Antibody variants against a YkgJ family cysteine cluster protein

The target, a YkgJ family cysteine cluster protein: MNRSIHAVDIDRPDTWTRYRPGLCDSCVANCCTMPVEVKLADLVRLTLVDPFEAEHEAPKQIAKRLSKAGLIDHFNFKHEIFTLARRASGDCRFLDAATRRCTVYEQRPSTCRKHPQVGPRPGHCPYGARPRSA

The starting antibody Fv: VH: QVQLVQSGAEVKKPGASVKVSCKGSGYSFKYGLVHWVRQAPGQRLEWIGEIFAYDSDTYYNQKFKGRVTLTVDISASTAYMELSSLRSEDTAVYYCARSMFLGILTRILDVWGQGTLVTVSS VL: DVVMTQSPLSLPVTPGEPASISCRSSQSLVGLLGVTNLNWYLQKPGQSPQLLIYGVSNRASGVPDRFSGSGSGTDFTLKISRVEAEDVGVYYCMQATYLPYTFGQGTKVEIK

In silico complex, binder last:
């Protein structure tokens, strides 16, 4: 049985779905398997970095601590950008494994809030429909 | 050392708006997350919303969405809550509070303002 | 919204005796990385709320060790091992695992 002529492939943005409000409600959160790049302020909002530390410590020292704690995978010194750690599955650590809902959805980093208006194909996302419940 | 000082009591008529200020000192206001909570007479505490001072990003309790606006003035280290279309049931003490970092992913309201009584009566 | 339910709502105590307050949530408060954001506040007469316990069992700075918190999942308890006169007021549990943050009804502790 051929159910689909068109399949979404996260590595091929030309296959992505046009975004509309409410689409995330029925989505398996494929976008939460992409690298999430954040700024220092996002880390403060997420309570991963103390406000005093953010104001007084060098970003590279903060990155060293976060990397040792397994909270980031990479720090770009030139642009001062942190890449959030992912699980071995490739999922964002903030994605609930059972429900596949973001546990910090309303407090998402700027990167996640702007997606998909900002991203590899603006206005389109790697939508994956949730299985129907039996 | 850490303090939140709120503006004084207000008496308003139904349909009016009120704007309560909350000035912070003794901490990094720029990276602060300021919360607003109210308590009507004899009632439980009720969370209104939060604002992250750095980028003015807000989250409102859905109960108040459309009537509440949270803002900050970083240069004055002051947060504001404006509540519009006031009703008699909006009579309450309004508190600002902030989150302190006490551990990764901990979320607390550790320092509270003194409260601002808003009375809505005809 | 997560509903927080406290018991009892009124708790008259004799100084020097223990007190125990129950708090139950309508859903598990265990969040990301196993962090449980269940907090306890005391609002003394005429004052703003003050933090007593955070993350179920951690005492806030300056809080006497007669205060302790315990529990998991949906069921939580605040205990005062020996109630003192300055402990009177309304005690609230609060969950901050989910937005909006929600409080229990409060438990008024007063001296007999």
């Amino acid at each position: 049985m051929n159910r689909s002529i068109h399949a979404v492939d996260i590595d091929r943005p030309d296959t992505w779905t046009r975004y509309r409000p409410g689409l995330c409600d029925s989505c398996v959160a494929n976008c939460c398997t992409m690298p999430v790049e954040v700024k220092l302020a996002d880390l403060v909002r997420l309570t991963l970095v103390d406000p005093f530390e953010a104001e007084h410590e060098a970003p590279k020292q903060i990155a060293k601590r976060l990397s040792k704690a397994g909270l980031i995978d990479h720090f770009n010194f030139k642009h001062e950008i942190f890449t959030l750690a992912r699980r071995a599955s490739g999922d964002c650590r903030f994605l609930d494994a059972a429900t596949r809902r973001c546990t910090v959805y309303e407090q998402r980093p700027s990167t996640c809030r702007k997606h998909p208006q900002v991203g590899p194909r603006p206005g389109h996302c790697p939508y994956g429909a949730r299985p129907r419940s039996a | 050392q850490v303090q939140l000082v709120q503006s004084g009591a207000e008496v308003k008529k139904p349909g009016a708006s009120v704007k309560v200020s909350c000035k912070g000192s003794g901490y990094s206001f720029k990276y602060g997350l300021v919360h607003w909570v109210r308590q009507a007479p004899g009632q439980r505490l009720e969370w209104i919303g939060e604002i992250f001072a750095y980028d003015s990003d807000t989250y409102y309790n859905q109960k108040f969405k459309g009537r509440v606006t949270l803002t900050v003035d970083i240069s004055a280290s002051t947060a504001y809550m404006e509540l519009s279309s006031l009703r008699s049931e909006d009579t309450a003490v309004y508190y600002c509070a902030r989150s302190m970092f006490l551990g990764i992913l901990t979320r607390i309201l550790d320092v509270w303002g003194q409260g601002t009584l808003v009375t809505v009566s005809s | 919204d997560v509903v927080m339910t406290q018991s009892p709502l009124s708790l008259p105590v004799t100084p020097g005796e223990p007190a125990s307050i129950s708090c139950r949530s309508s859903q598990s408060l265990v969040g990301l990385l196993g962090v449980t954001n269940l907090n306890w506040y005391l609002q003394k007469p005429g004052q703003s709320p003050q933090l007593l316990i955070y993350g179920v069992s951690n005492r806030a700075s300056g809080v006497p060790d007669r205060f302790s918190g315990s529990g998991s999942g949906t069921d939580f308890t605040l205990k005062i091992s020996r109630v003192e006169a300055e402990d009177v007021g309304v005690y609230y549990c609060m969950q901050a695992t989910y937005l909006p943050y929600t409080f229990g009804q409060g438990t008024k502790v007063e001296i007999k």

The site centres on the target's helices and connecting loop from Leu40 to Glu55, together with residues further along the chain, including Leu66, Leu71, Phe94, Glu106 and Arg113. All structures and binding effects described here are computed, not measured.

Antibody residues are marked VH or VL and numbered sequentially along each chain; unmarked residues belong to the target. Each mutant is made from and compared with the template, the best design so far.

If the template acquires VH Tyr31 to Phe, which way is binding predicted to move? Downward, so the starting design stays. This CDR-H1 replacement keeps the aromatic ring and removes its hydroxyl. Neither design can be placed reliably on the target, so contacts cannot explain the loss.

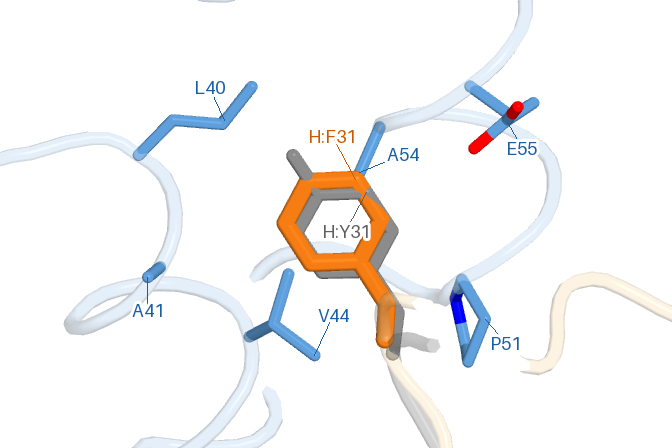
VH Tyr31 to Phe, with the old side chain gray, the new one orange, and target residues including Ala41, Val44, Pro51 and Glu55 blue. In every panel, a dashed line is a polar contact in that particular model; the description keeps to bonds found in a majority of the models.

Is VH Leu102 to Pro predicted to be favourable or unfavourable for binding? Strongly favourable, and this mutant becomes the template. The complex now has a well-defined model, although the proline makes no consistent contact with the target. Proline restricts the backbone, so it may help by holding CDR-H3 in a suitable shape.

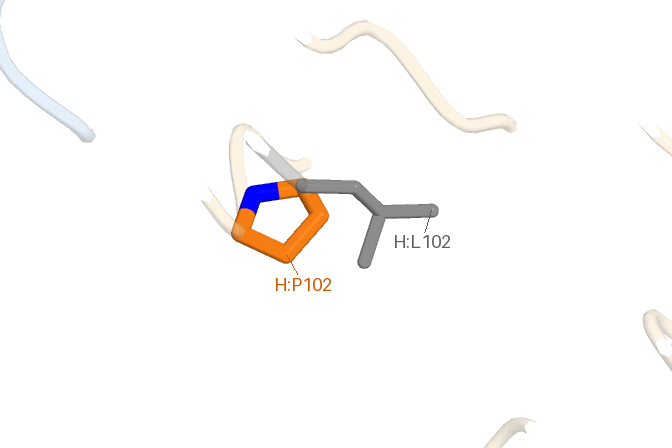
VH Leu102 to Pro, with no target residue near enough to be drawn.

Which is expected to bind more tightly, the template or a mutant with VH Ser28 to Asn and VH Phe52 to Glu? The template, by far. There, VH Ser28 hydrogen-bonds to Glu55, and VH Phe52 rests against Ala41, Val44 and Arg45. The mutant has no dependable placement. A carboxylate may suit the alanine and valine surface poorly, but either replacement could be responsible.

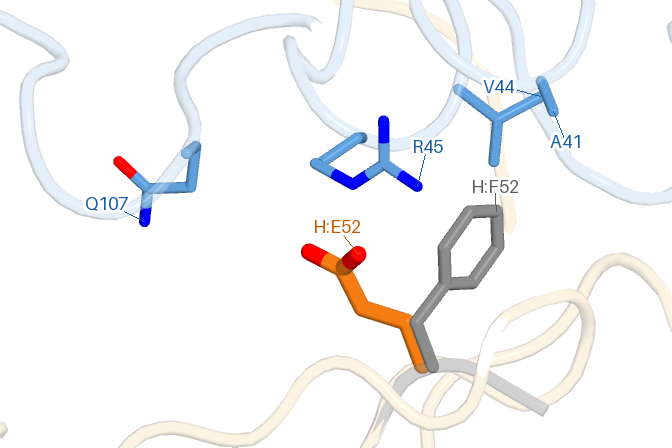
VH Phe52 to Glu, overlaid on the template's pose beside target Ala41, Val44, Arg45 and Gln107.

Suppose the template takes on VH Tyr54 to Thr and VH Ile104 to Thr: where does predicted binding go? Sharply downward, and the pair is dropped. In the template, VH Tyr54 touches Ala41 and VH Ile104 touches Leu71; the mutant's position is uncertain. Threonine offers less nonpolar surface at both places, which may weaken packing, though the two effects cannot be separated.

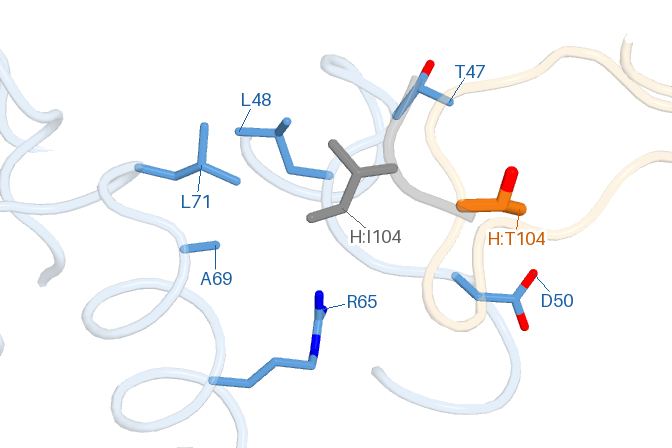
VH Ile104 to Thr, overlaid on the template's pose near target Leu48, Ala69 and Leu71.

Is VH Glu50 to Ser, together with VL Leu32 to Tyr, favourable or unfavourable in the model? Very unfavourable, so neither is kept. VH Glu50 has no regular partner in this template, while VL Leu32 lies against Phe94. The mutant yields no trustworthy complex. Tyrosine might crowd Phe94, or the lost charge might matter indirectly.

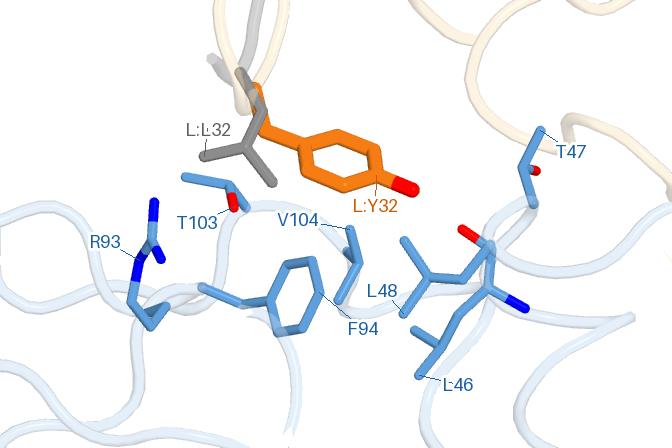
VL Leu32 to Tyr, overlaid on the template's pose near target Leu46, Arg93 and Phe94.

Between the VH Asp55 to Ser mutant and the template, which has the tighter predicted binding? The template, by a wide margin. Its VH Asp55, in CDR-H2, forms a salt bridge with Arg45. Neutral serine cannot supply that charge pairing, a plausible reason why the mutant finds no settled position.

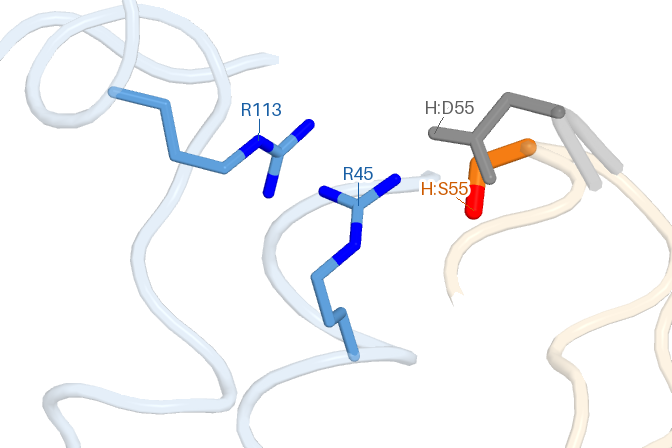
VH Asp55 to Ser, overlaid on the template's pose with target Arg45 and Arg113.

With VH Phe101 to Val added to the template, which direction does computed binding take? Steeply downward, and the template stands. The phenylalanine lies against Val44, Thr47, Asp50 and Pro51, and its backbone hydrogen-bonds to Asp50. This template may rely on the ring's reach, but the mutant's contacts are too uncertain to confirm that.

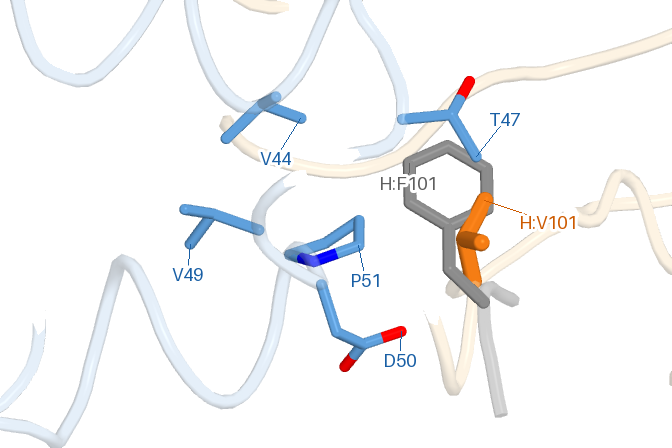
VH Phe101 to Val, overlaid on the template's pose among target Val44, Thr47, Val49, Asp50 and Pro51.

Does the prediction count VH Phe52 to Gln as favourable or unfavourable? Highly unfavourable, so phenylalanine stays. The ring that covers Ala41, Val44 and Arg45 is gone, and no clear binding arrangement remains. Glutamine is uncharged, which suggests that losing nonpolar packing is costly here even without the charge of the earlier glutamate.

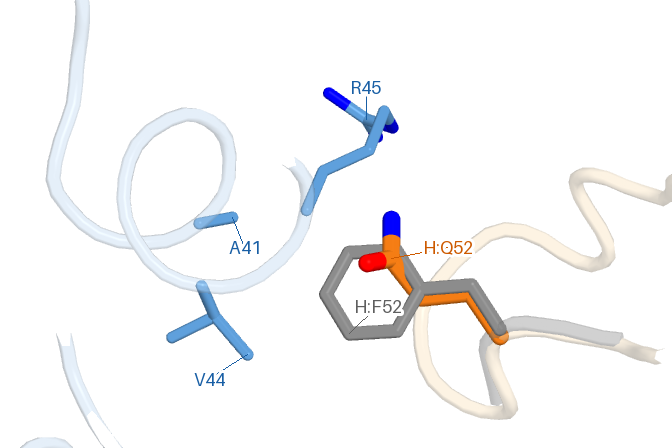
VH Phe52 to Gln, overlaid on the template's pose against target Ala41, Val44 and Arg45.

Which is modelled as the tighter binder, the VH Phe101 to His mutant or the template? Neither; they look about equivalent, and the template is retained. Histidine preserves the packing with Val44, Thr47, Asp50 and Pro51 and the backbone hydrogen bond to Asp50. One flat ring seems to stand in for another, and an added hydrogen bond to the Val49 backbone brings no evident net gain.

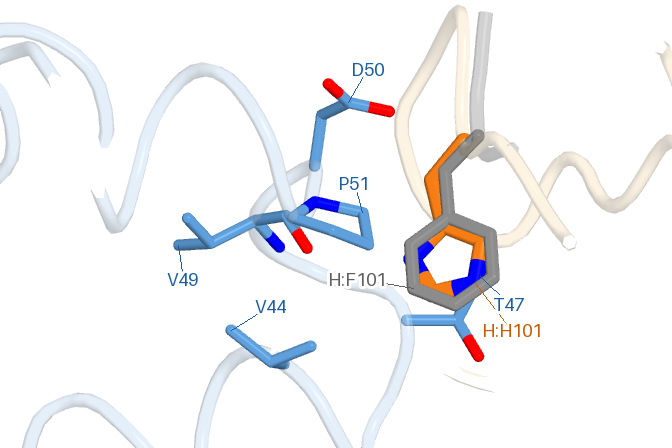
VH Phe101 to His, with target Val44, Thr47, Val49, Asp50 and Pro51.

If VH Ser99 to Leu and VL Tyr101 to Phe enter the template, how is binding expected to shift? Far upward, and both are carried forward. VH residue 99 only grazes Pro51 before and after, and VL residue 101 has no persistent target contact in either form.

The contacts change elsewhere. VH Glu50 takes over the Arg45 salt bridge from VH Asp55, VH Met100 gains contact with Pro51, and VL Leu99 leaves Glu106. The more hydrophobic side chains may reseat the loops from within the antibody, but neither can be credited alone.

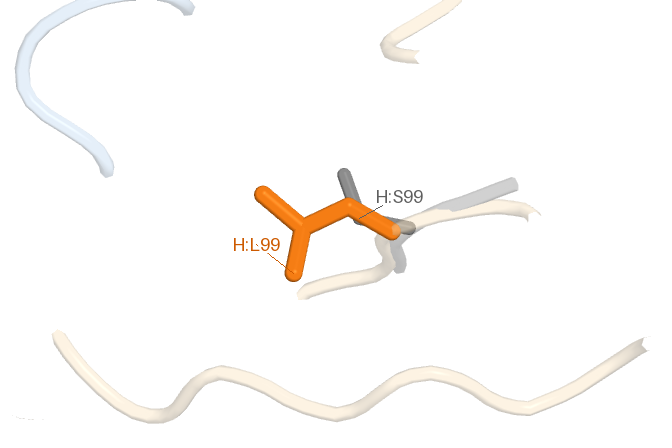
VH Ser99 to Leu, with no target residue close enough to appear.

Is VH Tyr54 to Val likely to be favourable or unfavourable for modelled binding? Severely unfavourable, and it is discarded. The tyrosine leans on Ala41, whereas the valine mutant cannot be placed with confidence. As with the earlier threonine, a short, branched side chain may fail to reach the helix or may distort CDR-H2.

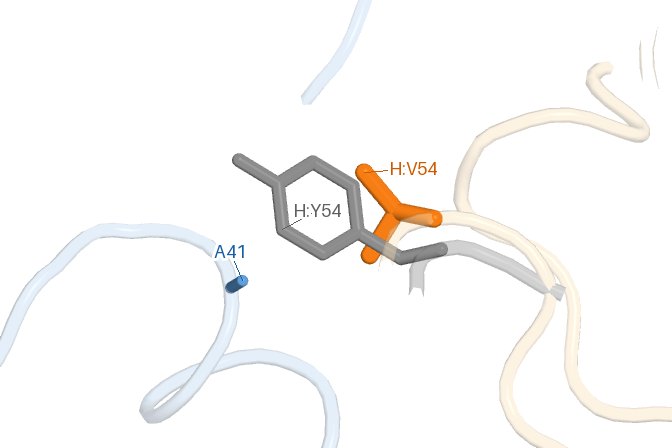
VH Tyr54 to Val, beside target Ala41.

Set the VH Met100 to Gln mutant beside the template: which is predicted to bind more tightly? Neither stands out, so methionine remains. Methionine packs against Asp50 and Pro51, while glutamine only brushes Asp50. Meanwhile VH Leu33 gains contact with Arg45, which may offset the lost packing.

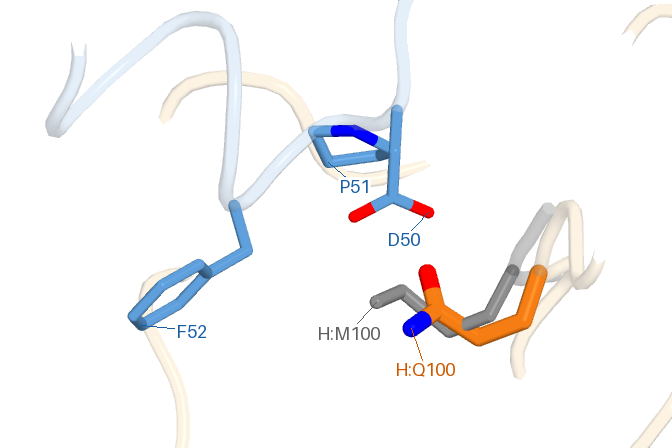
VH Met100 to Gln, with target Asp50, Pro51 and Phe52.

If the current template acquires VH Phe101 to Val, which way does predicted binding move? Upward, and the mutant becomes the template. Valine gives up Val44 and Pro51 but keeps Thr47, Val49, Asp50 and the backbone hydrogen bond, while VH Ile104 gains contact with Leu66.

The same replacement fares very badly in the template lacking VH Leu99 and VL Phe101. That pair perhaps supports CDR-H3 well enough to make the ring dispensable, letting a smaller residue improve the loop's fit.

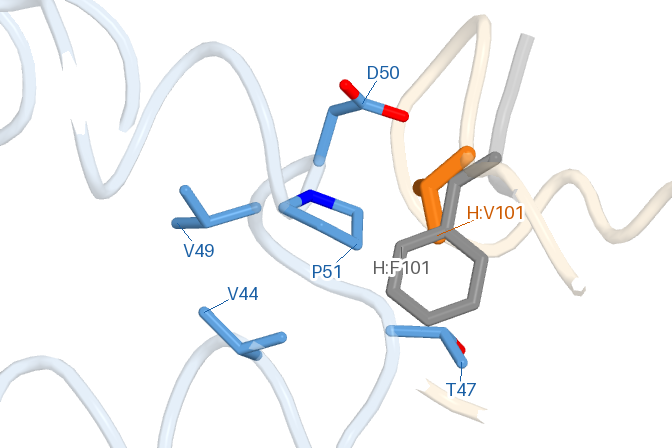
VH Phe101 to Val, with target Val44, Thr47, Val49, Asp50 and Pro51.

Is VH Ile104 to Met computed to be favourable or unfavourable? Neither; it looks neutral, and isoleucine stays. Methionine keeps Leu66 and Leu71 and also reaches Leu48, Arg65 and Ala69, but VH Met100 loses Pro51. That loss, or the cost of ordering a flexible side chain, may cancel the broader packing.

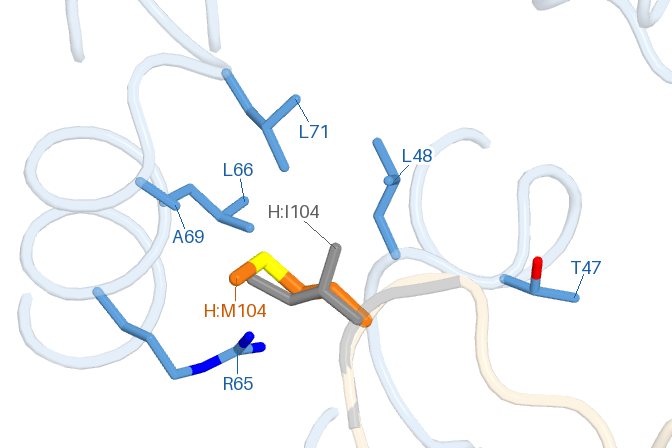
VH Ile104 to Met, among target Leu48, Arg65, Leu66, Ala69 and Leu71.

The best design overall carries VH Ser99 to Leu, VH Phe101 to Val, VH Leu102 to Pro and VL Tyr101 to Phe. It has a confidently modelled interface and is predicted to bind far better than the start.

Its sequence: VH: QVQLVQSGAEVKKPGASVKVSCKGSGYSFKYGLVHWVRQAPGQRLEWIGEIFAYDSDTYYNQKFKGRVTLTVDISASTAYMELSSLRSEDTAVYYCARLMVPGILTRILDVWGQGTLVTVSS VL: DVVMTQSPLSLPVTPGEPASISCRSSQSLVGLLGVTNLNWYLQKPGQSPQLLIYGVSNRASGVPDRFSGSGSGTDFTLKISRVEAEDVGVYYCMQATYLPFTFGQGTKVEIK

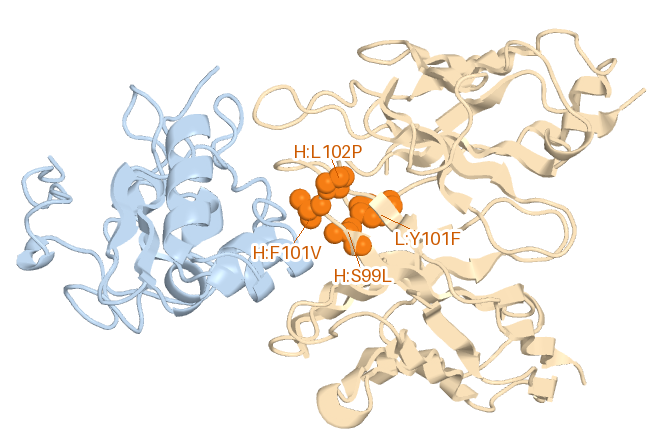
The whole final complex, with the target pale blue, the antibody pale orange and the side chains that differ from the start as orange spheres.

Against this target, the predictions favour aromatic side chains over the helical surface around Ala41: VH Tyr31, VH Phe52 and VH Tyr54. They also favour acidic partners for Arg45. In the final model these are VH Glu50 and VH Asp57, the latter also pairing with Arg113.

Along the target's loop, the favoured design uses backbone hydrogen bonds, from VH Val101 to Asp50 and from VH Leu105 to Thr47. Nonpolar side chains cover the neighbouring surface, with VH Ile104 on Leu66 and Leu71, VL Leu33 on Leu71 and VL Leu32 on Phe94. The largest predicted gains come from residues with little direct contact: VH Pro102, and VH Leu99 paired with VL Phe101.

The predictions argue against polar replacements for VH Phe52, short branched ones for VH Tyr54, removing the VH Tyr31 hydroxyl, and neutralising an acid that pairs with Arg45. At VH position 101, they favour a ring when VH Leu99 and VL Phe101 are absent, and valine once that pair is in place.